# Tuning a nanobody against a Paenibacillus cold-shock domain

The starting design was a nanobody that sat across the β-sheet face of a cold-shock DNA-binding domain protein from Paenibacillus. All structures and binding effects described here came from computational prediction, not from experiments.

Target sequence: MEAETSSKRLTGTVRKFNDPKGYGFVDVDGTGERLFFHINESIEPGLGWLSYGERISFEIGEDAKGRNHAVKIKLIGGRK

Starting nanobody, numbered sequentially rather than by an antibody scheme: QVQLQESGGGLVQPGGSLRLSCAASGSLSDDDLVGWYRQVPGKERELVATIYDGDITIFADSARGRFTISRGNAKNTVYLQMNNLKPEDTAVYYCWSAEDPFSSEETWGQGTQVTVSS

Modelled complex:
Amino acid sequence: MEAETSSKRLTGTVRKFNDPKGYGFVDVDGTGERLFFHINESIEPGLGWLSYGERISFEIGEDAKGRNHAVKIKLIGGRK
Amino acid sequence: QVQLQESGGGLVQPGGSLRLSCAASGSLSDDDLVGWYRQVPGKERELVATIYDGDITIFADSARGRFTISRGNAKNTVYLQMNNLKPEDTAVYYCWSAEDPFSSEETWGQGTQVTVSS
């Protein structure tokens, strides 16, 4: 993994979350793009789940399969 | 163990359409991700589209707006409708499924060739 695309923070709304498996889907504001995410990409301590409609900020990452997914996930406004 | 079989590939002119089908030989759960990847020789397989729970879809940038994905009523068939095809869509298209998009536990079909050429 050599070159990194510069990432900027985006915002979006959680569309669905599979709590047992820890992954979900976020709709990116403004673009209509939808991304996978895993809750382990959260940078908020102790955040173990998200719900439909929750607002998050994130960056776009790309895995070795060329899939975009949300990384460095934080709740907008925080939840603690 | 689920087996995946693609069909519907072929030769088509630019601007044309193809519909790919993928039949699973066993049951796919509603929670399974199902979709399509493609591979151009010498390059890694890349995501084209996935569908979850019959209605949550994700598309690669190159496919968004041109392709649609749907799952058959019996939950063992997945379709990729490809419209406005371009030469850069030429690739082997693989049906794919996984229980978890981030797990290495995934199943691949054998692939079907799509060629977009004048």

The nanobody's CDR2 loop, through Y52, I56 and I58, covered target F25 and its neighbors. In CDR3, P101 and F102 lay against target Y23 and F36. Around these aromatic rings, binder D53 and E106 formed salt bridges with target K16 and K65. Each round mutated the baseline, meaning the best design so far.

Round 1. In the Y52F/S103G variant, predicted recognition of the target was poorer than in the baseline. Binder Y52 had rested on target K16, Y23 and F25 and hydrogen-bonded to N18, while binder S103 only grazed target K65. Losing the tyrosine hydroxyl or loosening CDR3 with glycine may have hurt, but no reliable binding pose emerged to tell them apart.

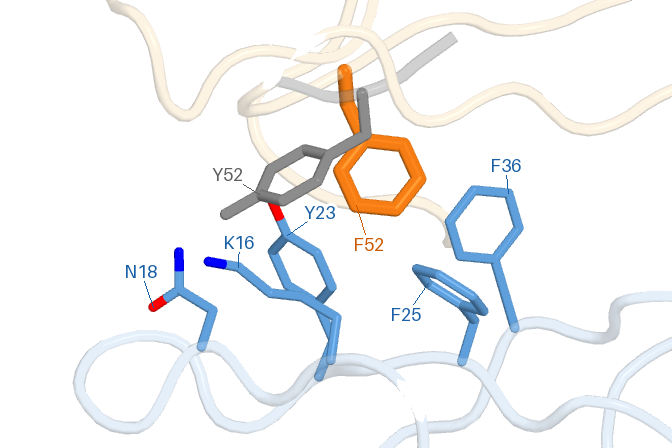
Y52F near target K16, N18, Y23 and F25, with the old side chain gray, the new one orange and target residues blue. Only one of the repeated predictions is pictured each time, with dashes for its possible hydrogen bonds; the text goes by what most predictions agree on, which may be fewer bonds.

Round 2. Here's the deal with L33F/I56G/P101I: it was predicted to bind worse. Binder L33 in CDR1 had touched target F25 and F36, I56 had covered R15, F25 and R34, and P101 had sat against Y23 and F36. Adding bulk, removing a side chain and giving up proline's rigidity all at once left the placement uncertain.

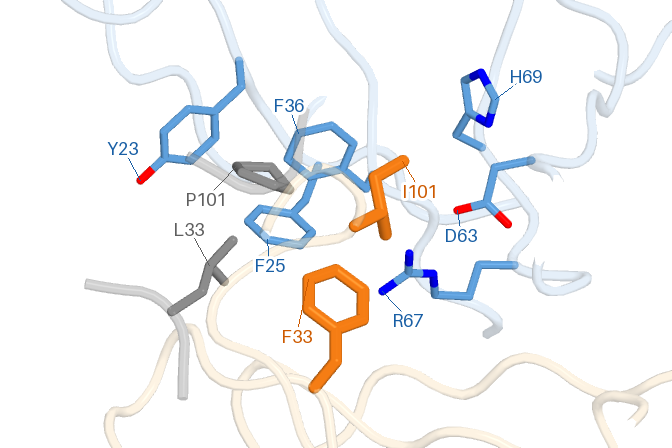
P101I and L33F beside target Y23, F25, F36 and R67.

Round 3. Relative to the baseline, D55S/I58V/F102L seemed to disfavor complex formation in the model. Binder D55 had been peripheral, but I58 had nestled among target F25, R34, L35 and F36, and F102 against Y23 and F36 through H38. No dependable pose formed, perhaps because the smaller side chains underfilled both sites.

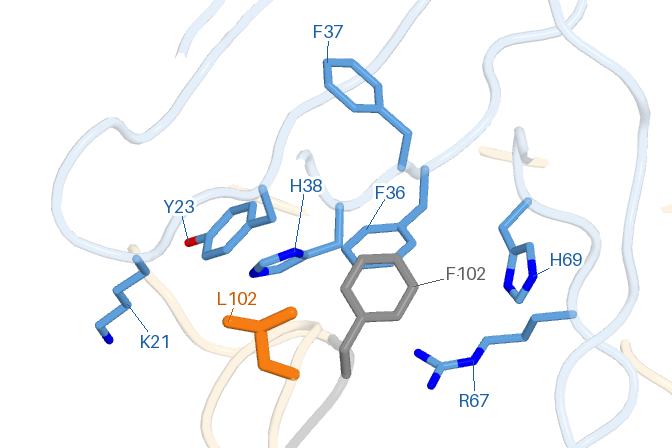
F102L among target Y23, F36, F37 and H38.

Round 4. In the I56L/D100G/P101I/F102D variant, computed recognition fell below the baseline's. Binder residues 100 to 102 had all leaned on target Y23, and I56 on the F25 patch. Rewriting that CDR3 stretch, with a charge in place of a ring, plausibly removed its aromatic fit, and the model could not settle on a complex.

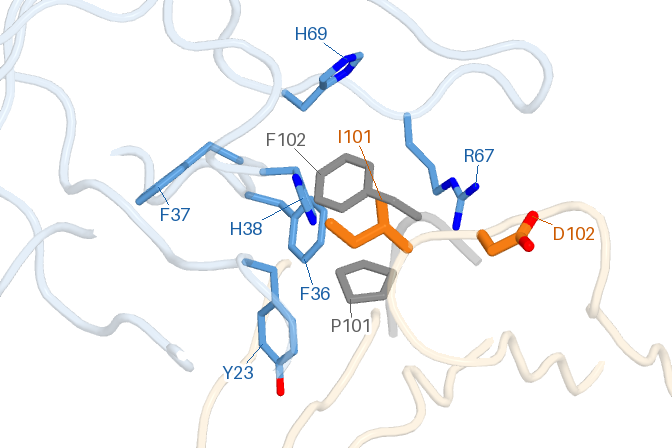
P101I and F102D near target Y23, F36, H38 and R67.

Round 5. The story with I56V/F102Y was far better predicted binding, and it became the baseline. Binder Y102 kept the old ring's contacts and added hydrogen bonds to target H69 and the backbone of F37 and H38. V56 held its patch and also touched target K16, while binder D55 gained salt bridges to target R15 and K16. The new hydroxyl looked like the main benefit, although it was not tested alone.

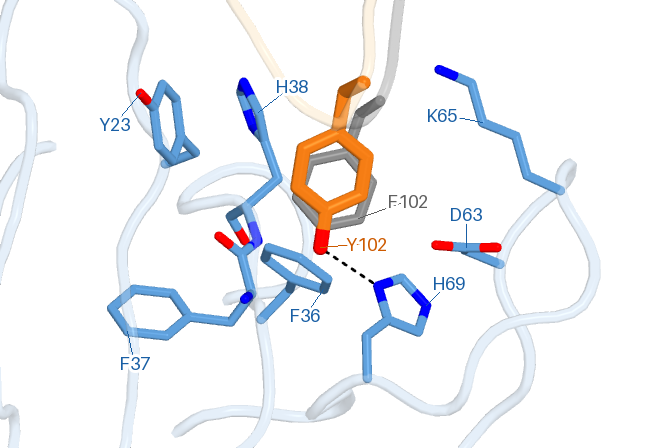
F102Y with target Y23, F36, F37, H38 and H69.

Round 6. Against that baseline, Y52H/G54E/V56I/E105D was predicted to favor complex formation, and all four mutations were kept. Binder H52 gave up the tyrosine's contact with target Y23 but hydrogen-bonded to K16, which lost its salt bridge to binder D55. I56 touched the same residues as valine had, and neither E54 nor D105 engaged the target steadily. These contacts did not clearly explain the gain.

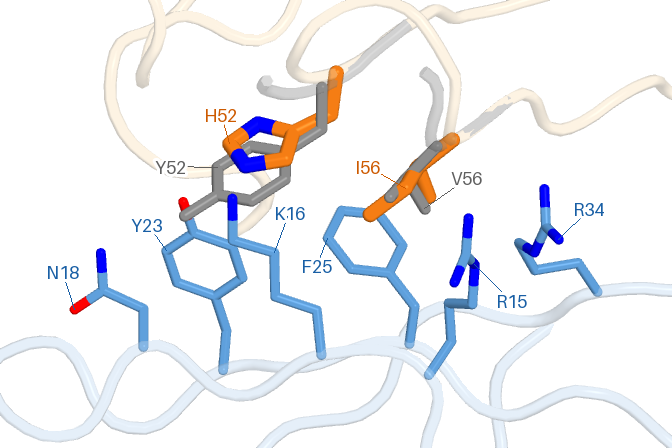
V56I and Y52H near target R15, K16, F25 and R34.

Round 7. With D53Y/T57A/Y102E, modelled recognition was far poorer than in the baseline. The mutations removed binder D53's charge, which had paired with target K16, and the Y102 ring and hydroxyl. T57 had hydrogen-bonded to target R34 through its backbone, which alanine retains, so the other two were likelier reasons that no credible pose appeared.

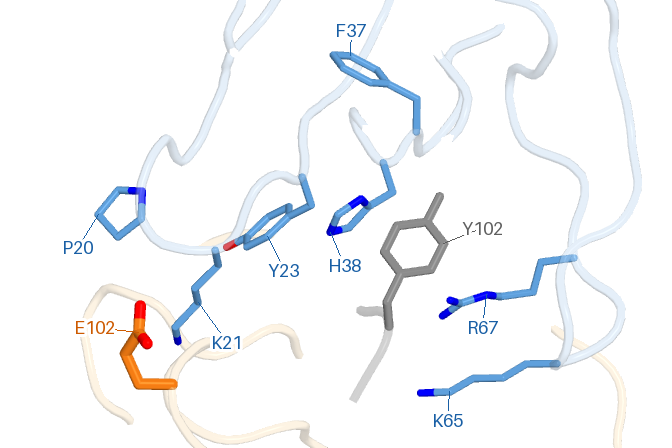
Y102E, overlaid on the earlier design's pose, near target Y23, F37 and H38.

Round 8. For D55Y/I56Q/D100Q, the upshot was much worse predicted binding, with no trustworthy placement. Binder D55 had paired with target R15, and D100 had lain against K21 and Y23. Removing both acids beside basic residues, while putting polar glutamine over target F25, probably suited this surface poorly.

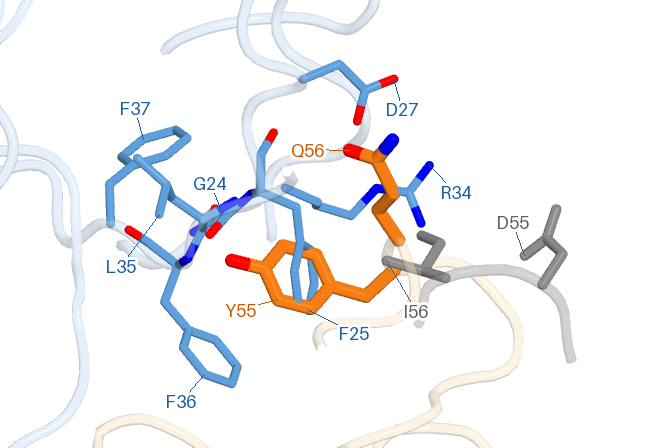
D55Y and I56Q, overlaid on the earlier design's pose, near target F25, R34 and L35.

Round 9. Compared with the baseline, L33F/I56F/D100S strongly disfavored the predicted complex. Binder L33 and I56 both bordered target F25, so two added rings may have crowded it. Serine also shortened and neutralized the side chain facing target K21. Without a convincing pose, these remained guesses.

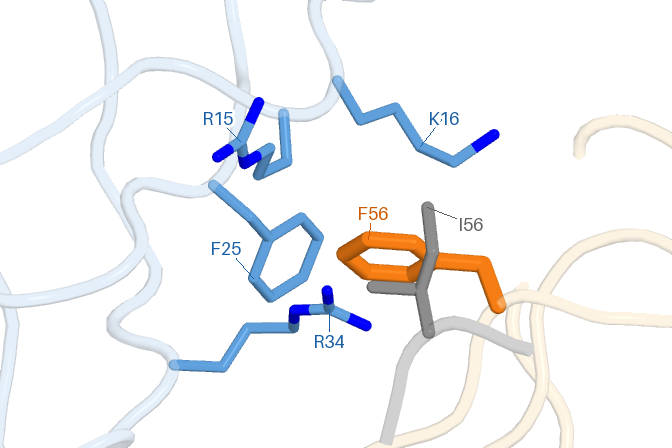
I56F among target R15, K16, F25 and R34.

Round 10. In the L33A/T50S/D53E variant, predicted recognition improved, making it the baseline. Binder A33 let go of the target and S50 hardly reached target F36, but binder L47 and H52 now met that ring, with H52 leaving target K16. The longer E53 traded a K16 salt bridge for packing on target K16 and Y23 and a hydrogen bond to Y23. Binder E54 took over target R15 from D55. Trimming two side chains may have let their neighbors settle more comfortably.

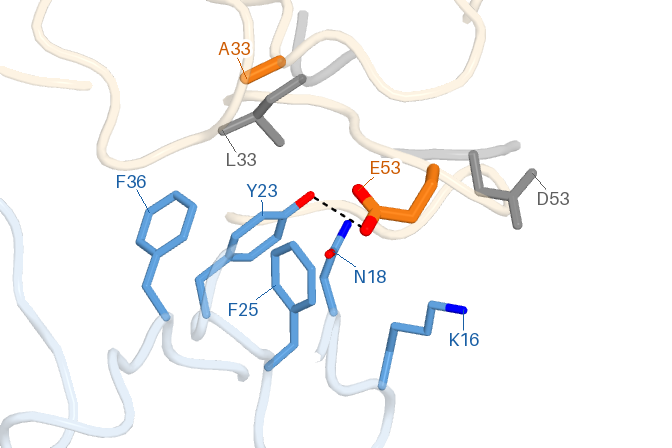
D53E and L33A near target K16, Y23, F25 and F36.

Round 11. As for I56V/S103Y, it was expected to bind far worse, and its pose was unresolved. Binder I56 had covered the target's F25 patch, and S103 had made a backbone hydrogen bond to target K65. Valine had been tolerated at 56 in round 5, which pointed toward the bulky tyrosine, though the surrounding residues had since changed.

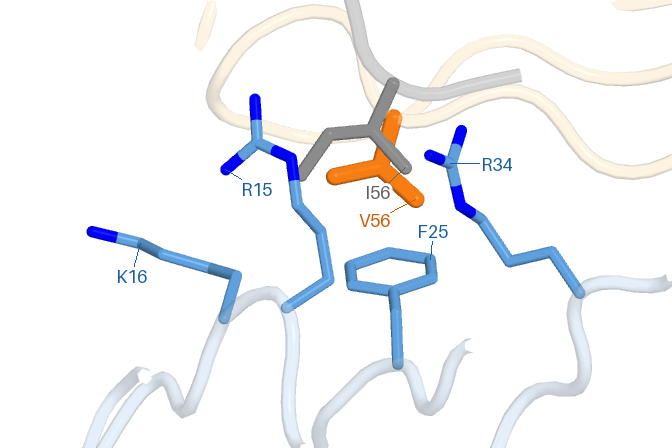
I56V, overlaid on the earlier design's pose, with target R15, K16, F25 and R34.

Round 12. Relative to the baseline, Y102F/E106W sharply disfavored complex formation in the model. Binder F102 kept the ring contacts but lost the hydrogen bonds to target F37, H38 and H69. W106 lay against target K65 and R67, giving up the K65 salt bridge, and binder D100 lost its bridge to target K21. New hydrogen bonds elsewhere evidently did not compensate. This echoed round 5 in supporting the hydroxyl, although the lost charge could also have mattered.

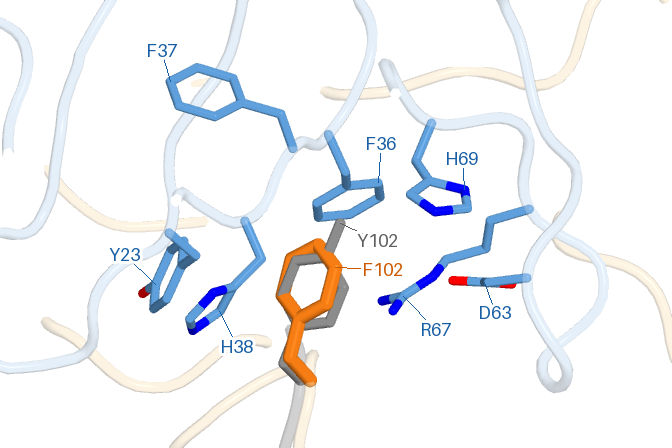
Y102F beside target Y23, F36, F37, H38 and H69.

Round 13. In the S50I/E54Q/D100S variant, computed recognition was far below the baseline's. Binder E54 had formed salt bridges with target R15 and K16, and D100 with K21, which neutral replacements could not do. Isoleucine also added bulk near target F36. Any of these might explain why the model found no secure arrangement.

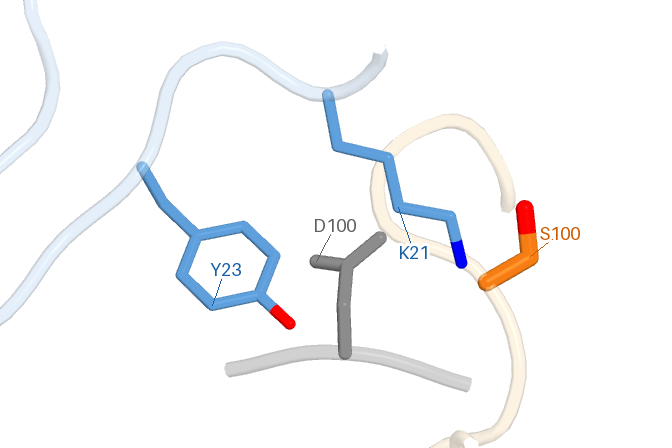
D100S, overlaid on the earlier design's pose, beside target K21 and Y23.

Round 14. The verdict on E54P/I56L/E99K/Y102D was much weaker predicted binding and no clear pose. Proline removed the acid facing target R15 and K16, and leucine reshaped the contact with F25. Binder K99 put a positive charge where glutamate had paired with target K21, and D102 discarded the aromatic anchor. No single cause could be separated out.

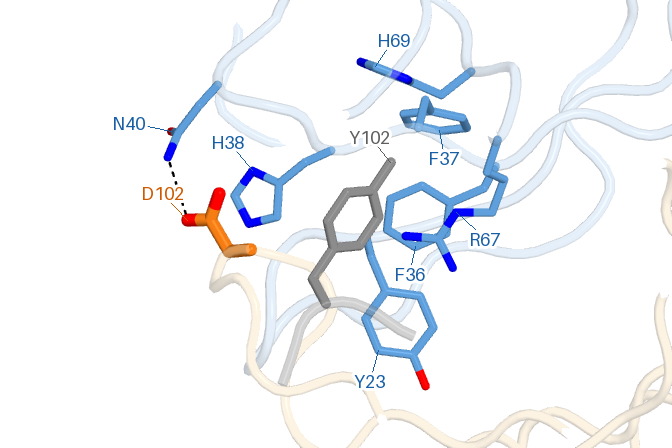
Y102D near target Y23, F36, F37, H38 and H69.

Round 15. Set against the baseline, E54R/I56T/E99D/D100E heavily disfavored the modelled complex, leaving its geometry uncertain. Binder R54 would likely repel target R15 and K16, and T56 offered F25 less hydrophobic surface. The swaps at 99 and 100 kept the charges facing target K21 but altered their reach.

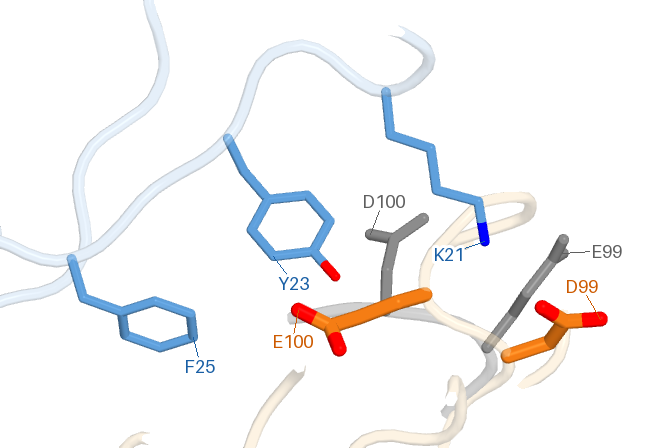
D100E and E99D, overlaid on the earlier design's pose, near target K21 and Y23.

Round 16. With S50D/E54G/D100N/Y102I, predicted recognition was far poorer, and the nanobody could not be placed reliably. Aspartate brought a charge close to target F36, while G54 and N100 gave up the acids that had paired with target R15, K16 and K21. Binder I102 stayed hydrophobic but lacked tyrosine's flat ring and hydroxyl. Several losses probably added up.

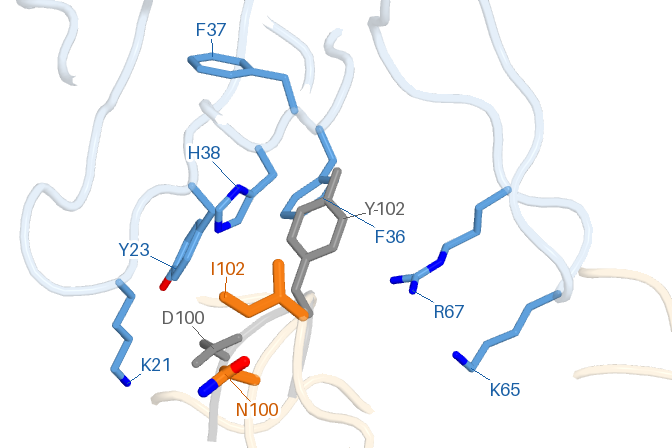
Y102I and D100N among target K21, Y23, F36 and H38.

The best design overall came from round 10. It carried L33A/T50S/Y52H/D53E/G54E/F102Y/E105D, had a confidently modelled interface and was predicted to bind far better than the start.

Final nanobody: QVQLQESGGGLVQPGGSLRLSCAASGSLSDDDAVGWYRQVPGKERELVASIHEEDITIFADSARGRFTISRGNAKNTVYLQMNNLKPEDTAVYYCWSAEDPYSSDETWGQGTQVTVSS

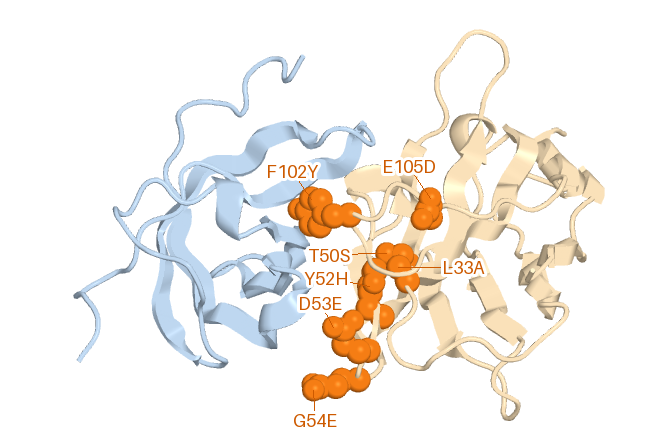
The final complex, with the target pale blue, the binder pale orange and side chains that differ from the start as orange spheres.

So what does this target want? The predictions favored a snug cover for its aromatic Y23, F25 and F36, supplied by binder H52, I56, I58 and P101. They also favored tyrosine at 102, where the ring packed and the hydroxyl could reach target H69 and the nearby backbone. Position 56 accepted isoleucine or valine, and small residues at 33 and 50 were compatible with the best fit.

Around that core, the predictions favored acids: binder E53 by target K16 and Y23, E54 facing R15 and K16, E99 and D100 facing K21, and E106 facing K65. They disfavored variants that neutralized or reversed those charges, replaced Y102, or added bulk at 33, 50, 56 or 103. Because mutations always came in groups, these preferences are inferences about each position, not isolated effects.